Fitting a nanobody to a protein arginine phosphatase

The surface covered by this nanobody was a helix with an exposed tryptophan and leucine, bordered by loops and other helical stretches rich in charged side chains. It belonged to the low molecular weight protein arginine phosphatase of a Clostridiaceae bacterium. All the complexes described here were modelled, and every binding outcome is a prediction, not a measurement.

Target sequence: MTTNKKILFVCTGNTCRSPMAEALFNTMNTNDQWQAESAGLAAFDGEGPSDTAVAVMRDVYSADISGHRSRRFDCRMMDQVDWILTMSPAQRDQLRWLCPDSEDRIMTLGDLAEEPETVIVDPYGRDYETYRSTAGELAALIEKIIAKMT

Starting nanobody: QVQLQQSGGGLVQAGGSLRLSCAASGRDLSNYAMGWFRQAPGKEREFVGGIRLDSGKITYADSVRGRFTISRDDAKATVYLQMNSLKPEDTAVYYCATIDLRRFLNTGILEFIWGQGTQVTVSS

Residues are numbered sequentially along each chain, not by an antibody scheme. At the start, the binder's framework and all three CDR loops met the target around Trp97, while CDR3 also reached target Leu41, Arg72, Cys75 and Arg76. Each mutant was made from the best design so far, called the reference, and compared with it.

Mutant 1. With G35Q+G50L, predicted affinity fell sharply. Binder Gly35 in CDR1 and Gly50 in CDR2 had each just grazed target Trp97, and with larger residues at both positions the nanobody had no reliable placement. Glycine has no side chain, so the pair may have been leaving room for the tryptophan ring.

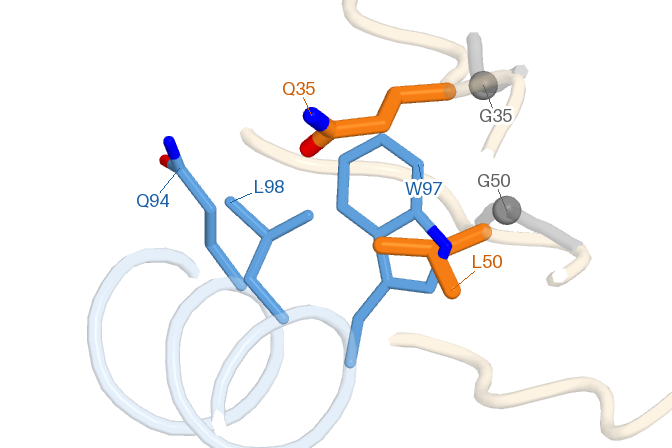
G35Q+G50L laid onto the reference pose, with old side chains in gray, new ones in orange, and target Gln94, Trp97 and Leu98 in blue. Each close-up shows one of several predicted models, with close polar atoms joined by dashes; the text follows the consensus of the predictions, so the two can differ.

Mutant 2. G50E+F112W was predicted to destabilize the complex severely. Binder Phe112 in CDR3 had rested against target Trp97, the ring that Gly50 bordered, and no dependable binding arrangement remained. A buried carboxylate or an oversized aromatic could each have been responsible.

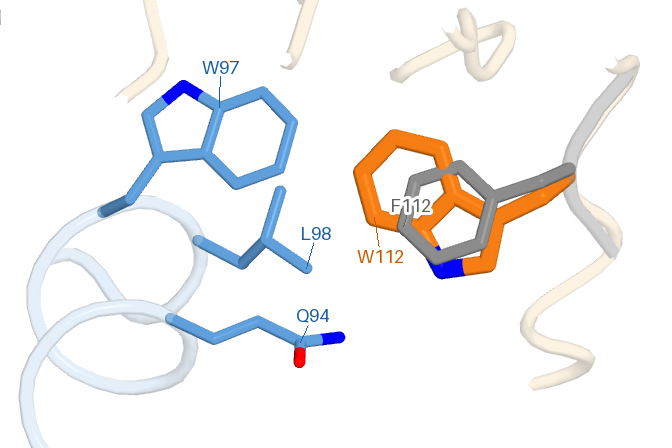
F112W laid onto the reference pose, beside target Gln94, Trp97 and Leu98.

Mutant 3. L101R, in CDR3, left computed binding about level. The binder's leucine had only brushed target Leu98, whereas arginine lay against it and hydrogen-bonded to its backbone. Meanwhile, binder Arg52 traded its own bond to that backbone for bonds to target Trp97 and Cys99. The rearrangement brought no clear benefit and was not kept.

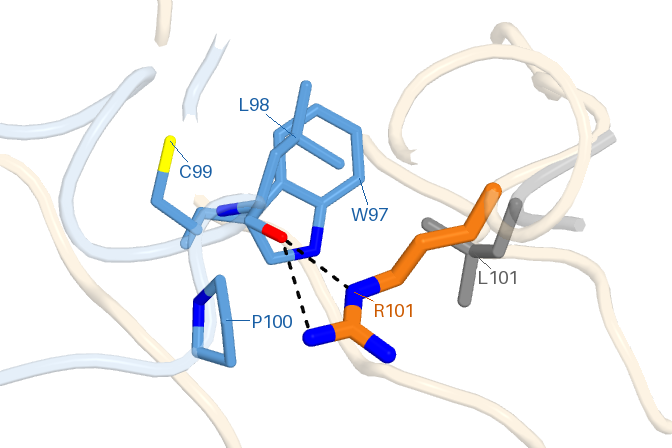
L101R with target Trp97, Leu98, Cys99 and Pro100.

Mutant 4. The modelled interface deteriorated badly with G35I. A glancing contact with target Trp97 gave way to a complex that could not be modelled with confidence. This CDR1 replacement came alone, suggesting that even a hydrophobic side chain, normally a good partner for tryptophan, was too much for the space.

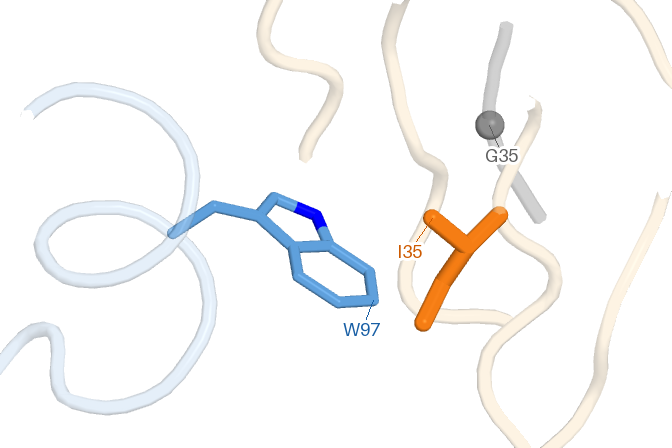
G35I next to target Trp97.

Mutant 5. For G50Y+T59S, both in CDR2, the predicted effect was strongly negative. Binder Thr59 had leaned on target Trp97, with Gly50 close by, and the mutant found no convincing position on the target. Adding a tyrosine ring seemed more disruptive than losing a methyl group, although the two were not separated.

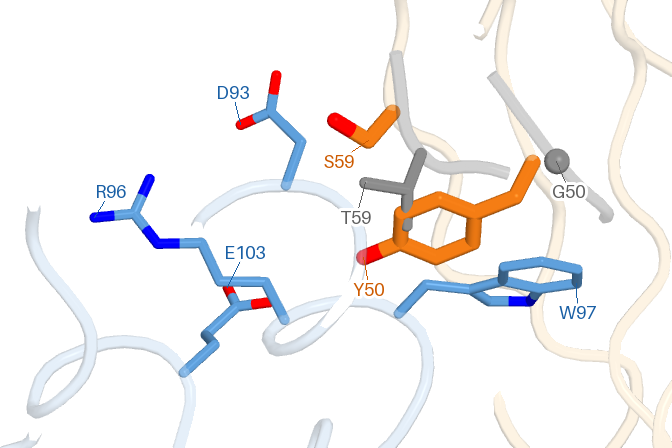
G50Y+T59S with target Asp93, Arg96, Trp97 and Glu103.

Mutant 6. Predicted affinity held steady with T59I+L101R. Binder Ile59 kept threonine's contact with target Trp97 and extended to Arg96 and Glu103, while binder Arg101 again bonded to the backbone of target Leu98. However, framework Phe37 and Phe47 lost their packing against target Gln94, which may have offset the gains. Neither replacement was retained.

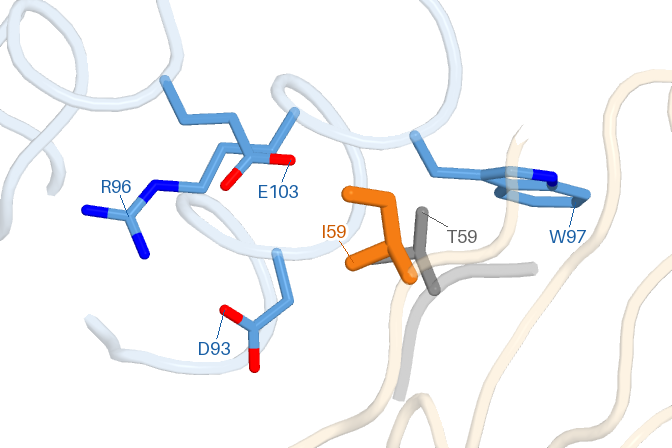
T59I among target Asp93, Arg96, Trp97 and Glu103.

Mutant 7. G35W sent computed binding far down. The largest side chain now stood where the binder's glycine had skimmed target Trp97, and no trustworthy pose emerged. As with isoleucine, crowding was the likely cause.

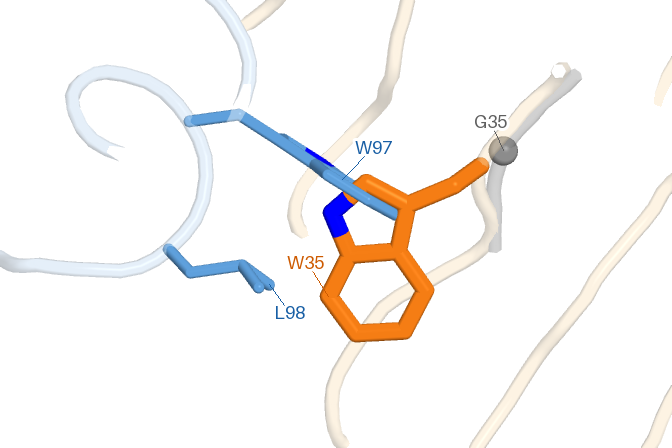
G35W laid onto the reference pose, near target Trp97 and Leu98.

Mutant 8. The predicted effect of R52G, in CDR2, was neutral. Binder Arg52 had packed against target Trp97 and bonded to the backbone of Leu98, while glycine made only faint contact with the tryptophan. New backbone hydrogen bonds, from binder Ile51 to target Trp97 and binder Leu110 to target Arg72, may have compensated. The arginine looked dispensable, but the reference stayed as it was.

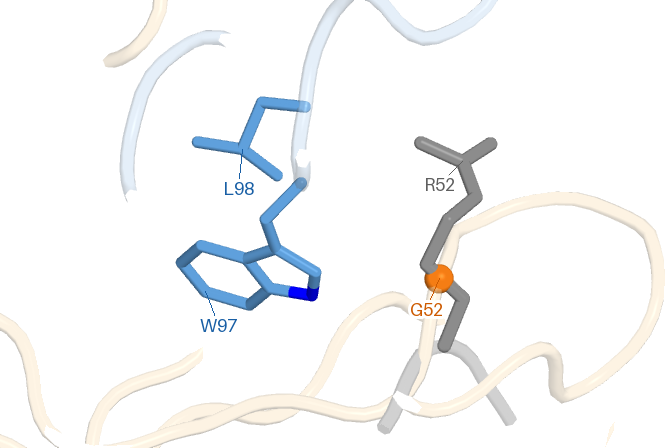
R52G beside target Trp97 and Leu98.

Mutant 9. With G50S, predicted affinity fell steeply. Serine is small, yet putting it in place of the binder's glycine beside target Trp97 was enough to leave the docking uncertain. This implied that position 50 needed either the empty space or the backbone freedom of glycine, which would also fit the earlier mutants there.

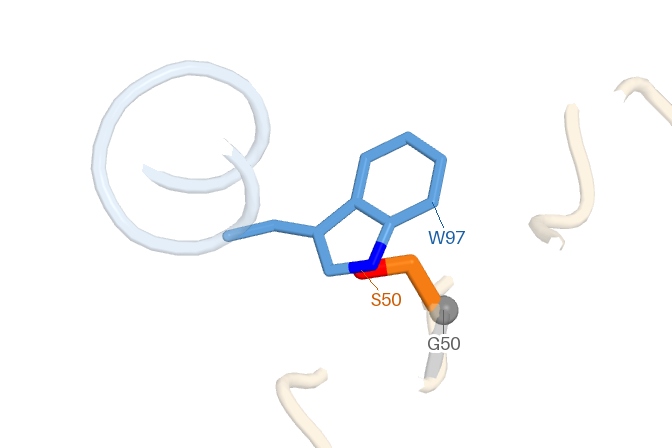
G50S laid onto the reference pose, next to target Trp97.

Mutant 10. G35Y+L110D was predicted to destabilize the complex greatly, and the nanobody sat differently on the target. Binder Tyr35 met target Ala42 and Phe44 instead of Trp97. In CDR3, where Leu110 had touched target Leu41, the aspartate hydrogen-bonded to target Thr12 and Gln91. These contacts belonged to a less favorable arrangement, perhaps adopted because tyrosine did not fit the original one.

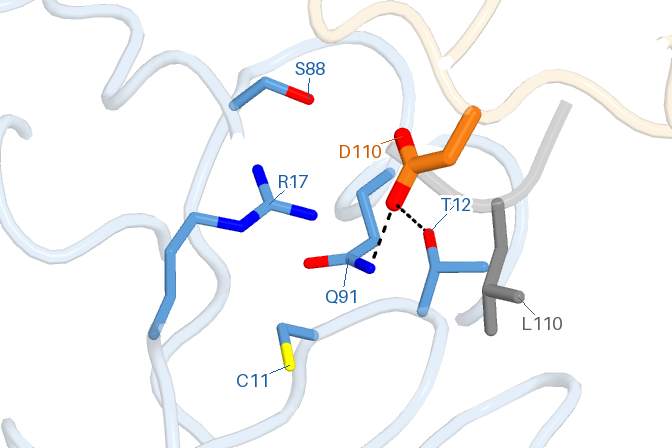
L110D with the old binder laid onto the new pose, among target Cys11, Thr12, Arg17, Ser88 and Gln91.

Mutant 11. With R52V+I109L, predicted affinity rose, and this mutant replaced the starting design as the reference. Binder Val52 gave up arginine's hydrogen bond to target Leu98 and only brushed Trp97. In CDR3, Leu109 lay against target Arg72 as isoleucine had, and Leu101 settled onto target Leu98. Better hydrophobic packing was a possible reason, but the contacts did not show which replacement mattered.

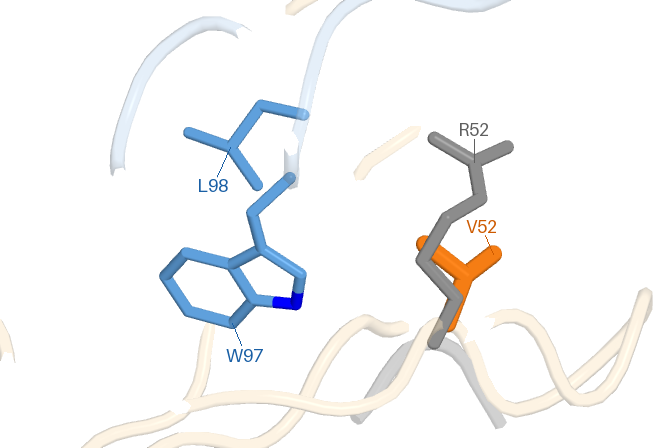
R52V beside target Trp97 and Leu98.

Mutant 12. The modelled interface improved with V52H+K57R, and both CDR2 replacements were carried forward. Unlike valine, binder His52 packed against target Trp97 and Pro100 and hydrogen-bonded to the Trp97 backbone. Binder Lys57 had bonded to the backbone of target Arg96, whereas arginine touched Pro100 and formed a salt bridge with Glu103. Framework Glu44 also engaged target Thr12 and Arg17. Hydrogen-bond donors and positive charge plausibly suited this end of the helix, though neither replacement could be credited alone.

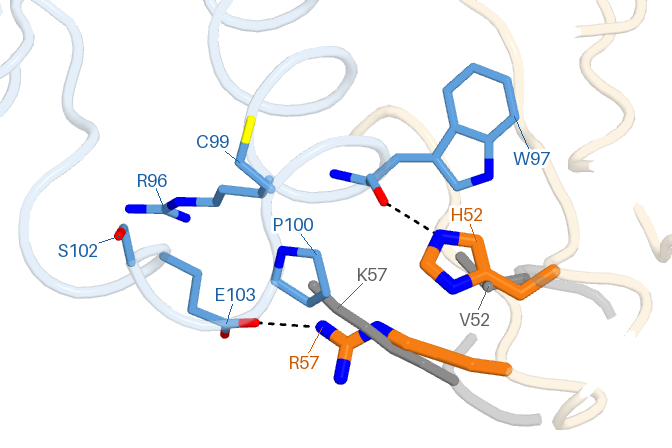
V52H+K57R with target Arg96, Trp97, Cys99, Pro100, Ser102 and Glu103.

Mutant 13. Computed binding went down with I51M+F112G, so the pair was dropped. In CDR2, Met51 stayed as marginal to target Trp97 as isoleucine had been. Binder Phe112 had covered target Trp97 and Leu98, but glycine made no lasting contact. Losing the aromatic ring was the likelier cause, even though binder Ile99 gained a contact with the tryptophan.

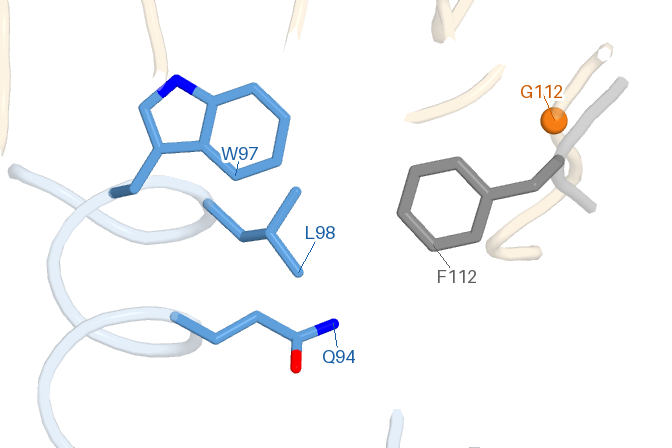
F112G with target Gln94, Trp97 and Leu98.

Mutant 14. F104L, in CDR3, was predicted to stabilize the complex and became the reference. Phenylalanine had touched target Cys75, Leu98 and Cys99, while leucine kept only Leu98. Elsewhere, binder Gly108 formed a backbone-to-backbone hydrogen bond with target Cys75, binder Ile99 met target Leu98, and binder Arg57 bonded to the backbone of target Trp97. The smaller side chain may have let the loop seat more comfortably.

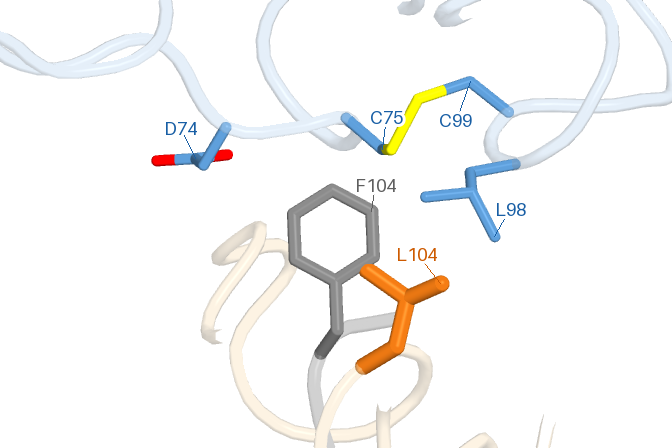
F104L among target Asp74, Cys75, Leu98 and Cys99.

Mutant 15. G50A+I99V had a large negative predicted effect and was discarded. Binder Gly50 had bordered target Trp97 and CDR3 Ile99 had rested on target Leu98, but the mutant could not be placed reliably. The result with serine pointed to alanine as the problem, without excluding a cost from the shorter valine.

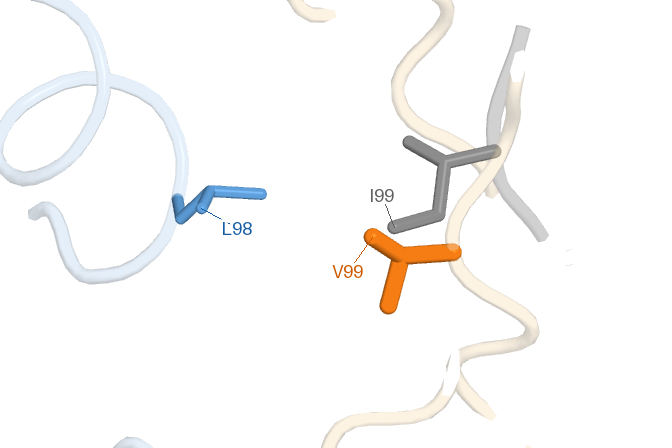
I99V next to target Leu98.

Mutant 16. The modelled interface was about as good with A33G+E111D as without. In CDR1, removing the Ala33 methyl group loosened contact with target Trp97. In CDR3, Asp111 formed a salt bridge with target Arg72, which glutamate had scarcely touched. The effects might have cancelled or both been small, and neither replacement was kept.

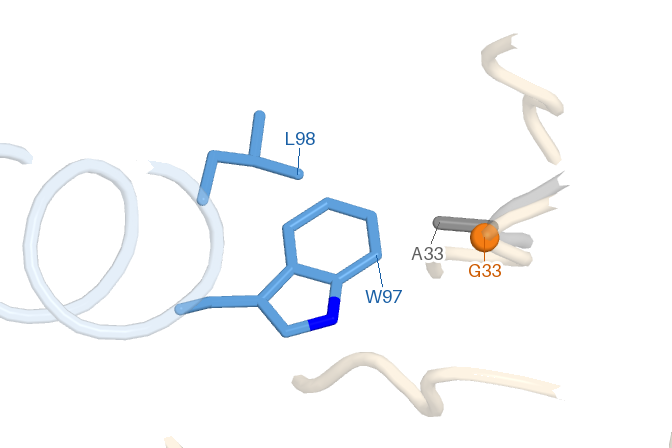
A33G beside target Trp97 and Leu98.

Mutant 17. N31D+E111D left predicted affinity essentially unchanged, and the reference stood. Binder position 31 in CDR1 had no consistent target contact as either residue, while Asp111 again paired with target Arg72. That salt bridge apparently added little, as is common when charged groups are already well hydrated.

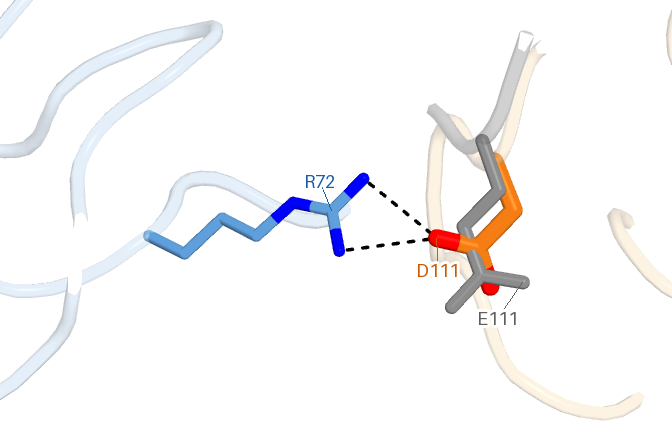
E111D with target Arg72.

The best design overall was mutant 14, whose predicted binding was far better than that of the starting nanobody. It carried R52H+K57R+F104L+I109L, and its interface was modelled with confidence.

Final nanobody: QVQLQQSGGGLVQAGGSLRLSCAASGRDLSNYAMGWFRQAPGKEREFVGGIHLDSGRITYADSVRGRFTISRDDAKATVYLQMNSLKPEDTAVYYCATIDLRRLLNTGLLEFIWGQGTQVTVSS

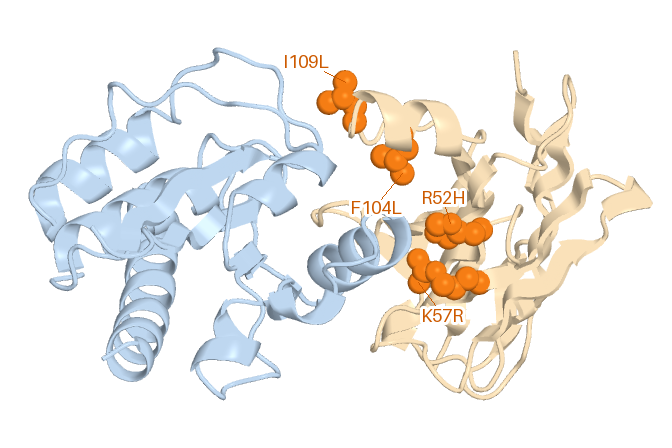
The whole final complex, with the target in pale blue, the binder in pale orange and side chains that differ from the start as orange spheres.

The predictions favored a roomy hydrophobic cradle for target Trp97, lined by binder Ala33, Phe37, Phe47, Thr59 and Phe112, with glycine at positions 35 and 50. Beside it, target Leu98 was covered by binder Ile99, Leu104, Leu110 and Phe112, and leucine was preferred to phenylalanine at 104. Polar contacts ringed this core. The favored CDR2 pair, His52 and Arg57, bonded to the backbone of target Trp97, with the arginine also reaching Glu103. The CDR3 backbone bonded to target Arg72, Cys75 and Arg76, and binder Leu109 lay on target Asp74. Framework Glu44 and Asp62, which were never varied, paired with target Arg17 and Arg92.

Above all, the predictions argued against side chains at binder positions 35 and 50, since every mutant that added one fared far worse. They also suggested keeping the ring at 112. Extra contacts from binder Ile59, Arg101 or Asp111 brought no clear gain in the mutants tried, so the models favored leaving the tryptophan its space and refining the fit around it over simply adding interactions.